Student: How does an antibody grip a surface where acidic side chains sit among greasy ones? The target is a Rid family hydrolase from Streptomyces, and the binder is an antibody Fv.

Target sequence: MAADRRRPAGTHAPPVTVRGWDLPACRRGDLAGQVAQALRNAAVGLAGAGASFADVLRLTFYVTQWSPEKIGDFMAGVEAVAEEIGLGIPMPPASLIGVDCLFEPDVLVEVEATAMVD

Starting design: VH: QVQLVQSGAEVKKPGSSVKVSCKASGGTFSRRPVSWVRQAPGQGLEWMGGISPLFGLINYAQKFQGRVTITADESTSTAYMELSSLRSEDTAVYYCARQGYQTIDGKLSPIMLLDIWGQGTTVTVSS VL: QSALTQPASVSASPGQSITISCTGTSSDDRLLLFLSWYQQHPGKAPKLLIFDVNKRPSGVSHRFSGSKSGNTASLTISGLQAEDEADYYCSSASVKFIIVFGTGTKVTVL

Structure prediction before any mutation:
Amino acid sequence: MAADRRRPAGTHAPPVTVRGWDLPACRRGDLAGQVAQALRNAAVGLAGAGASFADVLRLTFYVTQWSPEKIGDFMAGVEAVAEEIGLGIPMPPASLIGVDCLFEPDVLVEVEATAMVD
Amino acid sequence: QVQLVQSGAEVKKPGSSVKVSCKASGGTFSRRPVSWVRQAPGQGLEWMGGISPLFGLINYAQKFQGRVTITADESTSTAYMELSSLRSEDTAVYYCARQGYQTIDGKLSPIMLLDIWGQGTTVTVSS
Amino acid sequence: QSALTQPASVSASPGQSITISCTGTSSDDRLLLFLSWYQQHPGKAPKLLIFDVNKRPSGVSHRFSGSKSGNTASLTISGLQAEDEADYYCSSASVKFIIVFGTGTKVTVL
């Protein structure tokens, strides 16, 4: 089959990946608050790329010093902001990955969102 | 104030199925986990399973695995529990309950347990 | 099915304090994760009384307090009143939203 030089408008721009984290001075030791703010900051990044959380295909959360006891605070943070940022139901496929530290010592979580624009 | 309103009482024959609804009113429902809990006459509380629509999680107690189906419809703010292959020992009051989160001392604090309960639905299985 | 054991009943006179225990039936410490207590009056739905071991929701009397030591959690009702006559259940939850209820305790006043 020869390549179609008049390929339909279905050709997509590459996916966009944005990252969000919270400023550490405001919510030191507050995982739920940092999760909520990290997601808000990711929403701002998505908007700058012409996308929203409705366009997000995958989420990745990096949480420092992860232990099972932190799941409640993590989920509380997501639920606190989900409606505000238009996070779908169910949320996109997501991974939570425990790490020793992030860029700044007081940053407890970083979120990475990959979206399809157009 | 959010309230959970359940469907009315049901009388069922052994071997049939029952589907109980749980509708949230007076607030937002759609992003909170919902559990189903039953209580046979004179007995304690027994967790059957739960759904977290936001996180895409559905879990069932081992005892009910294979007989219970829990779903949610975000457009109507309604959760459902269906129990199949009914037996006389399934006679009970069936409750839905919502997991909550509260702000305590300015900090968001998860309530990993059930803060709002429906009124209960009596299901009688007679043969 | 339940791994949380409570005394079947506890009774005391008005004004006294009582303590209801909730003990995991295995050495698995995960059984007491996210511990809570519920109060249930006859014919009524359960009501959340204590969450996260020792925290009270808004509107719950300070007469109710919770604690945990090792594999045992406790609910204390001080200044016992007639309306405290009810069934009480402990519960724990896993990170997978699997919930286990205790066996239940009937509290009788007087």
């Amino acid at each position: 089959m020869a390549a179609d030089r008049r390929r339909p408008a279905g050709t997509h721009a590459p996916p966009v990946t944005v990252r969000g984290w919270d400023l550490p001075a405001c919510r030191r030791g507050d995982l739920a608050g940092q999760v909520a703010q990290a997601l808000r900051n990711a929403a701002v990044g998505l908007a700058g790329a012409g996308a929203s959380f409705a366009d997000v295909l995958r989420l990745t959360f990096y949480v420092t010093q992860w232990s099972p006891e932190k799941i409640g605070d993590f989920m509380a943070g997501v639920e606190a902001v989900a409606e505000e940022i238009g996070l779908g139901i169910p949320m996109p496929p997501a991974s939570l990955i425990g790490v020793d530290c992030l860029f700044e010592p007081d940053v407890l979580v970083e979120v990475e969102a990959t979206a399809m624009v157009d | 104030q959010v309230q959970l309103v359940q469907s009315g009482a049901e009388v069922k024959k052994p071997g049939s199925s029952v589907k109980v609804s749980c509708k949230a009113s007076g607030g937002t429902f759609s992003r909170r986990p919902v559990s189903w809990v039953r209580q046979a006459p004179g007995q304690g509380l027994e967790w059957m399973g739960g759904i977290s629509p936001l996180f895409g999680l559905i879990n069932y107690a081992q005892k009910f695995q294979g007989r219970v189906t829990i779903t949610a419809d975000e457009s109507t703010s309604t959760a459902y529990m269906e129990l199949s292959s009914l037996r006389s020992e399934d006679t009970a009051v069936y409750y839905c309950a919502r997991q909550g989160y509260q702000t305590i001392d300015g900090k968001l604090s998860p309530i990993m347990l059930l803060d709002i309960w429906g009124q209960g639905t009596t299901v009688t299985v007679s043969s | 099915q339940s791994a949380l054991t409570q005394p079947a009943s506890v009774s005391a006179s008005p004004g006294q304090s009582i303590t209801i225990s909730c003990t995991g039936t295995s050495s698995d410490d995960r059984l007491l994760l996210f511990l809570s207590w519920y109060q249930q009056h006859p014919g009524k739905a359960p009501k959340l009384l204590i969450f996260d071991v020792n925290k009270r929701p808004s509107g719950v009397s300070h007469r109710f307090s919770g604690s945990k030591s090792g594999n045992t959690a406790s609910l204390t009702i001080s200044g016992l009143q007639a309306e405290d006559e009810a069934d009480y259940y402990c519960s724990s939850a896993s990170v997978k939203f699997i919930i286990v209820f205790g066996t239940g305790t009937k509290v009788t006043v007087l």

Tutor: Covering nonpolar side chains is generally favourable, but taking water from a carboxylate is costly unless a polar partner replaces it. This site, mostly helix with adjoining loops, poses both problems. All the structures and outcomes here are computed, and none is measured.

Binder residues carry HC or LC for heavy or light chain, and unprefixed residues belong to the target. Numbering is sequential along each chain. Each mutant is built on, and compared with, the best design so far, the incumbent.

Student: What does HC L57S do to complex formation?

Tutor: Complex formation is predicted to be disfavoured. HC Leu57, in CDR-H2, only grazes Met75, and the serine mutant has no reliable placement on the target. So light a contact explains little, though leucine may support neighbouring side chains. The starting design stays.

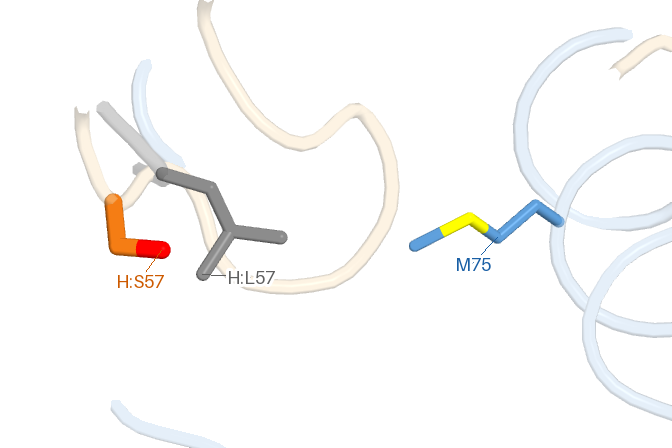
HC L57S near Met75, overlaid on the earlier pose, with the old side chain gray, the new one orange and target residues blue. These views use one predicted model apiece and draw its polar contacts as dashes; a bond that most other predictions lack is treated as absent in the text.

Student: Does binding rise after HC R31Y/HC P110L/LC F97Y?

Tutor: No, it is predicted to fall. In the incumbent, HC Arg31 of CDR-H1 lies against Ala82, Glu83 and Ile89 and hydrogen-bonds to the Leu87 backbone. HC Pro110 of CDR-H3 covers Gly72, Asp73 and Ala76, while LC Phe97 of CDR-L3 meets Met75. The mutant's position is uncertain, and no single mutation can be blamed. All three are dropped.

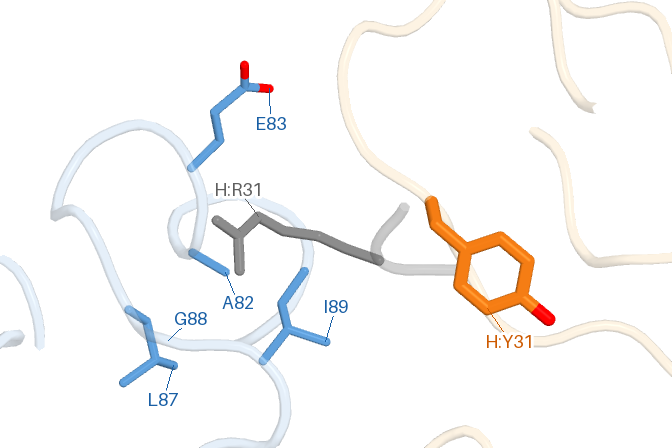
HC R31Y overlaid on the earlier pose, with Ala82, Glu83, Leu87 and Ile89.

Student: Which binds more strongly, HC P33D/HC F55Y/LC V95I or the incumbent?

Tutor: The incumbent, by prediction, so it stays. HC Pro33 brushes Glu79, HC Phe55 rests on Met75, Val78, Glu79 and Met91, and LC Val95 touches Pro68 and Ile71. The mutant finds no convincing fit. An aspartate near Glu79 could be repelled, but that is conjecture when three residues change together.

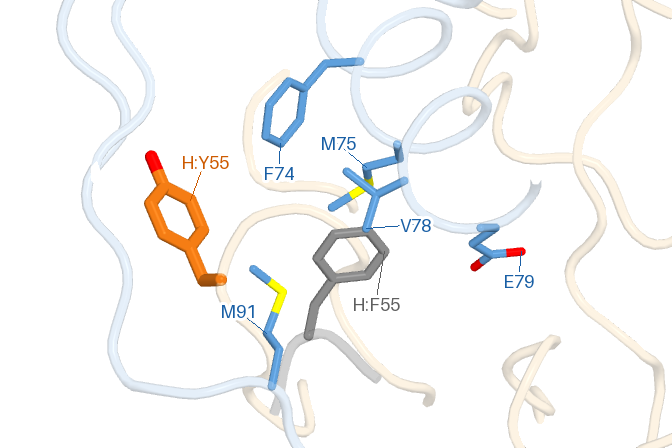
HC F55Y overlaid on the earlier pose, with Met75, Val78, Glu79 and Met91.

Student: Would HC Y101V leave the antibody binding any differently?

Tutor: Yes, more weakly in the model, and it is set aside. HC Tyr101, in CDR-H3, lies against Ala76. With valine, no dependable pose emerges. A short, branched side chain probably cannot reach as far as the ring, and it offers no hydroxyl to the acidic surroundings.

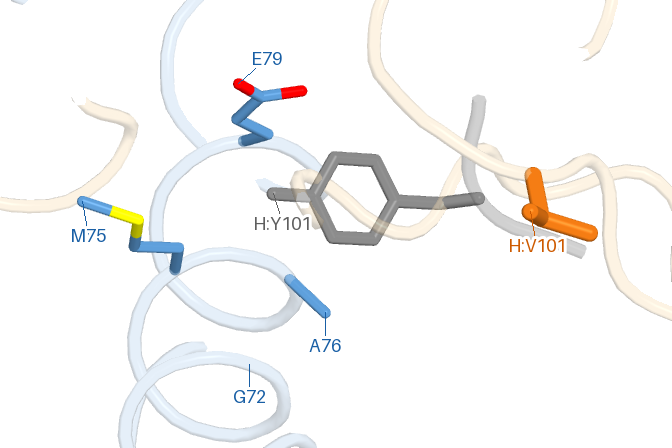
HC Y101V overlaid on the earlier pose, with Ala76 and Glu79.

Student: What is the effect of HC S109R on complex formation?

Tutor: Complex formation is predicted to be favoured, and this mutant becomes the incumbent. HC Ser109, in CDR-H3, has no lasting target contact, whereas arginine just reaches Asp73. Elsewhere, HC Tyr101 gains a hydrogen bond to Glu79, and HC Arg31 settles against that same glutamate. HC Arg31 and HC Leu54 lose their hold on Leu87, and HC Leu108 leaves Ala76. Positive charge plausibly suits this acidic helix, though the benefit may also come from the wider rearrangement.

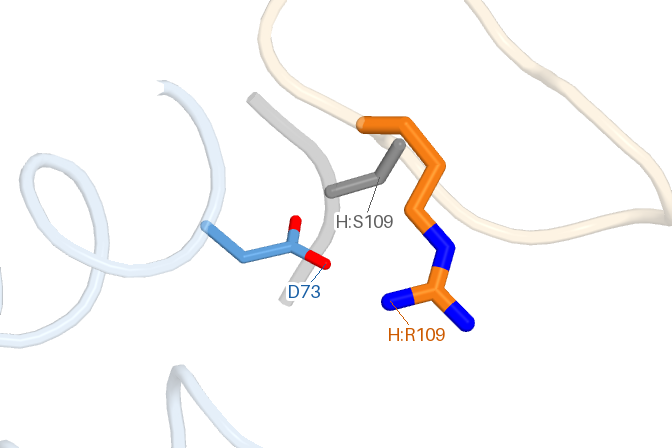
HC S109R beside Asp73.

Student: Does HC R32K/HC P53E/HC P110K raise binding?

Tutor: No, computed binding falls, and none is kept. HC Arg32 forms a salt bridge with Glu79, HC Pro53 skims Ile89 and Pro90, and HC Pro110 sits on Ala76. The mutant's contacts cannot be trusted. Lysine keeps arginine's charge but has a different hydrogen-bonding geometry, and replacing two prolines may loosen the loops. These possibilities cannot be separated here.

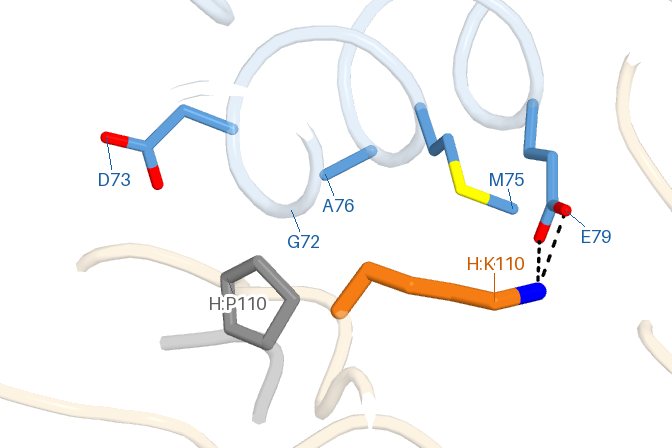
HC P110K with Gly72, Asp73, Met75, Ala76 and Glu79.

Student: How does HC R31Y alone rank against the incumbent?

Tutor: The incumbent is predicted to bind more strongly and remains. Its HC Arg31 lies against Glu79, while the tyrosine mutant cannot be placed with confidence. Losing a positive charge beside that acid may be costly in this particular background.

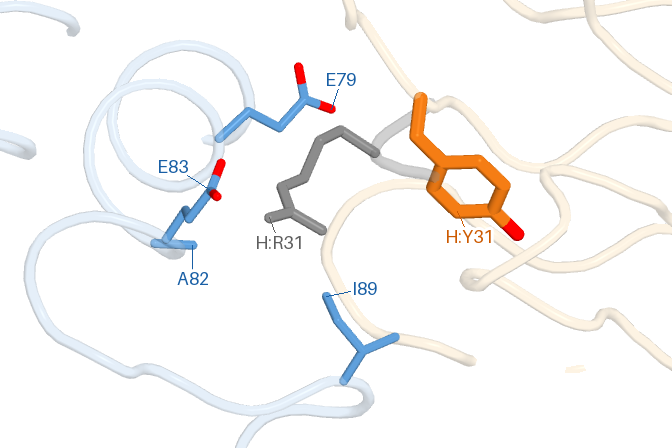
HC R31Y overlaid on the earlier pose, with Glu79, Ala82, Glu83 and Ile89.

Student: Would LC F97Y alone change how the antibody binds?

Tutor: Yes, it is expected to bind far more weakly, so phenylalanine stays. LC Phe97 presses on Met75, and the mutant has no well-defined pose. The only addition is a hydroxyl, which suggests that this nonpolar spot lacks either room or a partner for it.

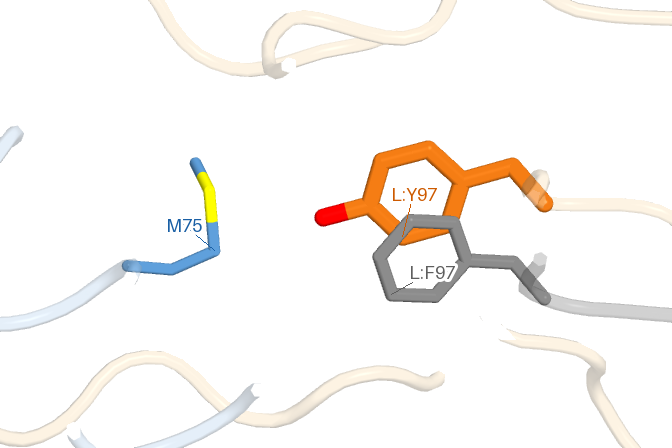
LC F97Y beside Met75.

Student: How does HC F55Y alone affect complex formation?

Tutor: The prediction favours complex formation, and this is the new incumbent. HC Phe55, in CDR-H2, contacts Met75, Val78 and Met91. Tyrosine gives up Val78 but keeps both methionines and hydrogen-bonds to Glu79. HC Pro110 also gains contact with Met75. Here the added hydroxyl has a partner, which probably accounts for the gain. The earlier triple containing this mutation was evidently a poor guide to its effect here.

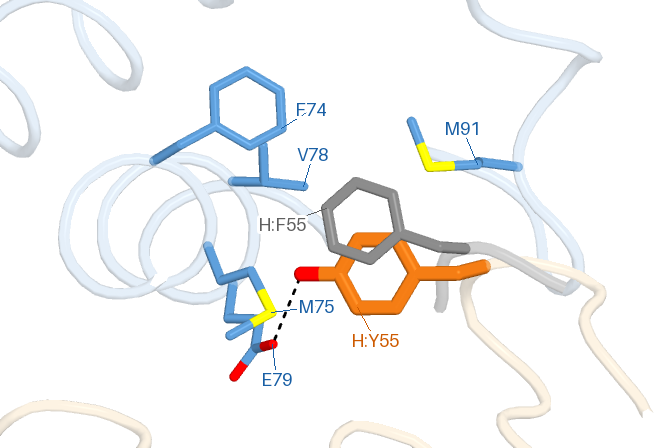
HC F55Y with Met75, Val78, Glu79 and Met91.

Student: Does binding go up with HC P53R?

Tutor: No, predicted binding stays about flat, and the incumbent stands. HC Pro53, in CDR-H2, lightly touches Ile89 and Pro90, while arginine leans on Ile89. It forms no salt bridge, so its charge seems to buy little beside this nonpolar loop.

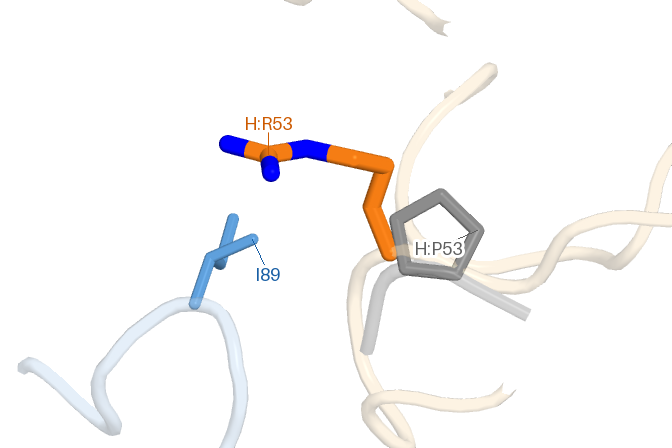
HC P53R beside Ile89.

Student: Which is stronger, HC Y55H/HC Y101I/LC L33G or the incumbent?

Tutor: The incumbent is predicted to be far stronger and is retained. Both heavy-chain tyrosines hydrogen-bond to Glu79, HC Tyr55 also covers Met75 and Met91, and LC Leu33 meets Pro68 and Glu69. The mutant has no credible docking position. Histidine is shorter than tyrosine, isoleucine has no side-chain donor, and glycine has no side chain to pack, so any of them could contribute.

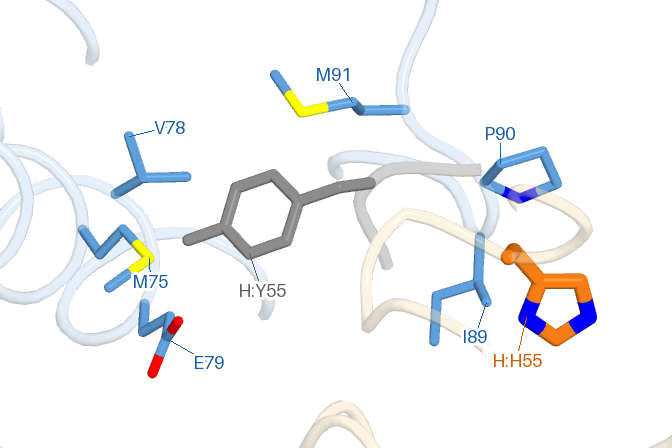
HC Y55H overlaid on the earlier pose, with Met75, Glu79 and Met91.

Student: Would the antibody bind any differently with LC F34Q?

Tutor: Yes, far more weakly according to the model, so it is discarded. LC Phe34, in CDR-L1, spans Pro68, Glu69 and Ile71. Where the glutamine mutant sits is unresolved. A flexible, polar amide is probably a poor substitute for a broad ring against proline and isoleucine.

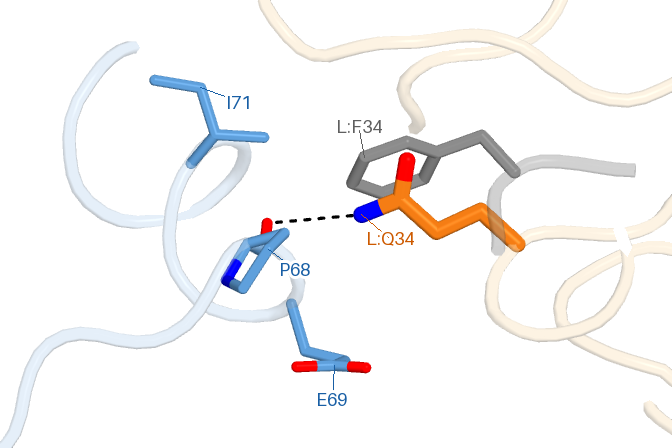
LC F34Q with Pro68, Glu69 and Ile71.

Student: What happens to complex formation with HC R31Y/HC V34I/HC K107R?

Tutor: It is predicted to be favoured, and all three enter the incumbent. HC Arg31 by now only skirts Glu79, Ala82, Glu83 and Ile89. Tyrosine lies against Glu79 and Ala82 and hydrogen-bonds to the Glu83 backbone. HC Lys107, in CDR-H3, has no persistent contact, but arginine forms a salt bridge with Asp30. Neither HC Val34 nor its isoleucine replacement steadily touches the target. HC Pro110 also gains contact with Glu79.

The new polar contacts are plausible contributors, but no mutation can take sole credit. Since HC R31Y alone fares worse in an earlier background, its value may depend on its companions.

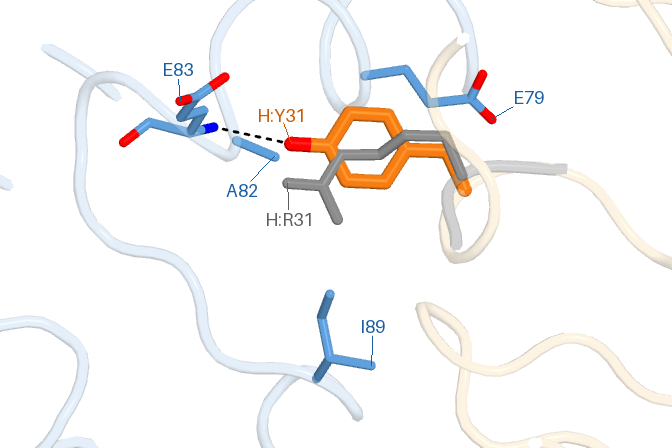
HC R31Y with Glu79, Ala82, Glu83 and Ile89.

Student: Does binding rise after LC P57A?

Tutor: No, it is predicted to fall sharply, so proline stays. LC Pro57, in CDR-L2, makes no stable contact with the target, yet the alanine mutant yields no trustworthy pose. The contacts do not explain this result.

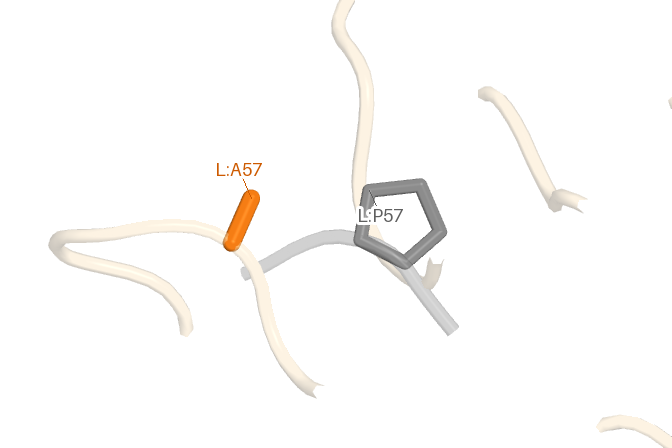
LC P57A, with no target residue close enough to be drawn.

Student: Which design comes out best overall?

Tutor: The one carrying HC R31Y/HC V34I/HC F55Y/HC K107R/HC S109R. It is predicted to bind far better than the start, although its modelled interface is only moderately certain.

Final design: VH: QVQLVQSGAEVKKPGSSVKVSCKASGGTFSYRPISWVRQAPGQGLEWMGGISPLYGLINYAQKFQGRVTITADESTSTAYMELSSLRSEDTAVYYCARQGYQTIDGRLRPIMLLDIWGQGTTVTVSS VL: QSALTQPASVSASPGQSITISCTGTSSDDRLLLFLSWYQQHPGKAPKLLIFDVNKRPSGVSHRFSGSKSGNTASLTISGLQAEDEADYYCSSASVKFIIVFGTGTKVTVL

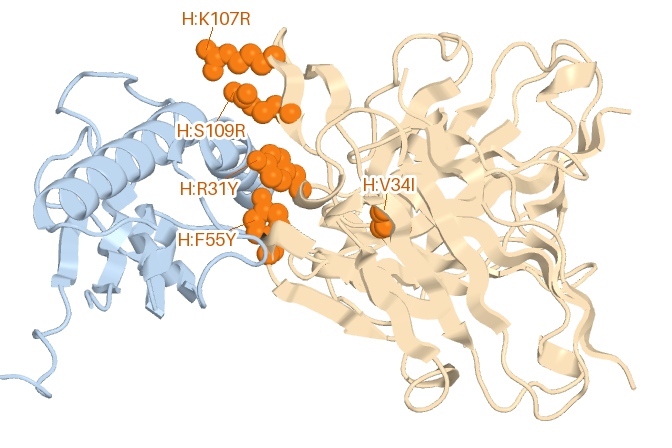
The whole final complex, with the target pale blue, the binder pale orange and side chains that differ from the start as orange spheres.

Student: So what does this target want from a binder?

Tutor: The predictions favour well-placed partners for its acids. Glu79 is the hub, with a salt bridge from HC Arg32 and hydrogen bonds from HC Tyr55 and HC Tyr101. HC Arg107 pairs with Asp30, and HC Arg109 forms a salt bridge with Asp73 in the final design.

They also favour nonpolar cover alongside those bonds. Met75 is met by LC Phe97, HC Tyr55, HC Pro110 and HC Met112, while LC Leu33, LC Phe34 and LC Val95 cover the stretch around Pro68 and Ile71. HC Tyr31 lies on Ala82, with the caveat about background, and HC Leu54 keeps a backbone hydrogen bond with Met91.

They argue against polar replacements for LC Phe34 or LC Phe97, shrinking HC Leu57 or HC Tyr101, and assuming that LC Pro57 is expendable because it lies away from the target. A hydroxyl or positive charge looks most useful where a target carboxylate is within reach.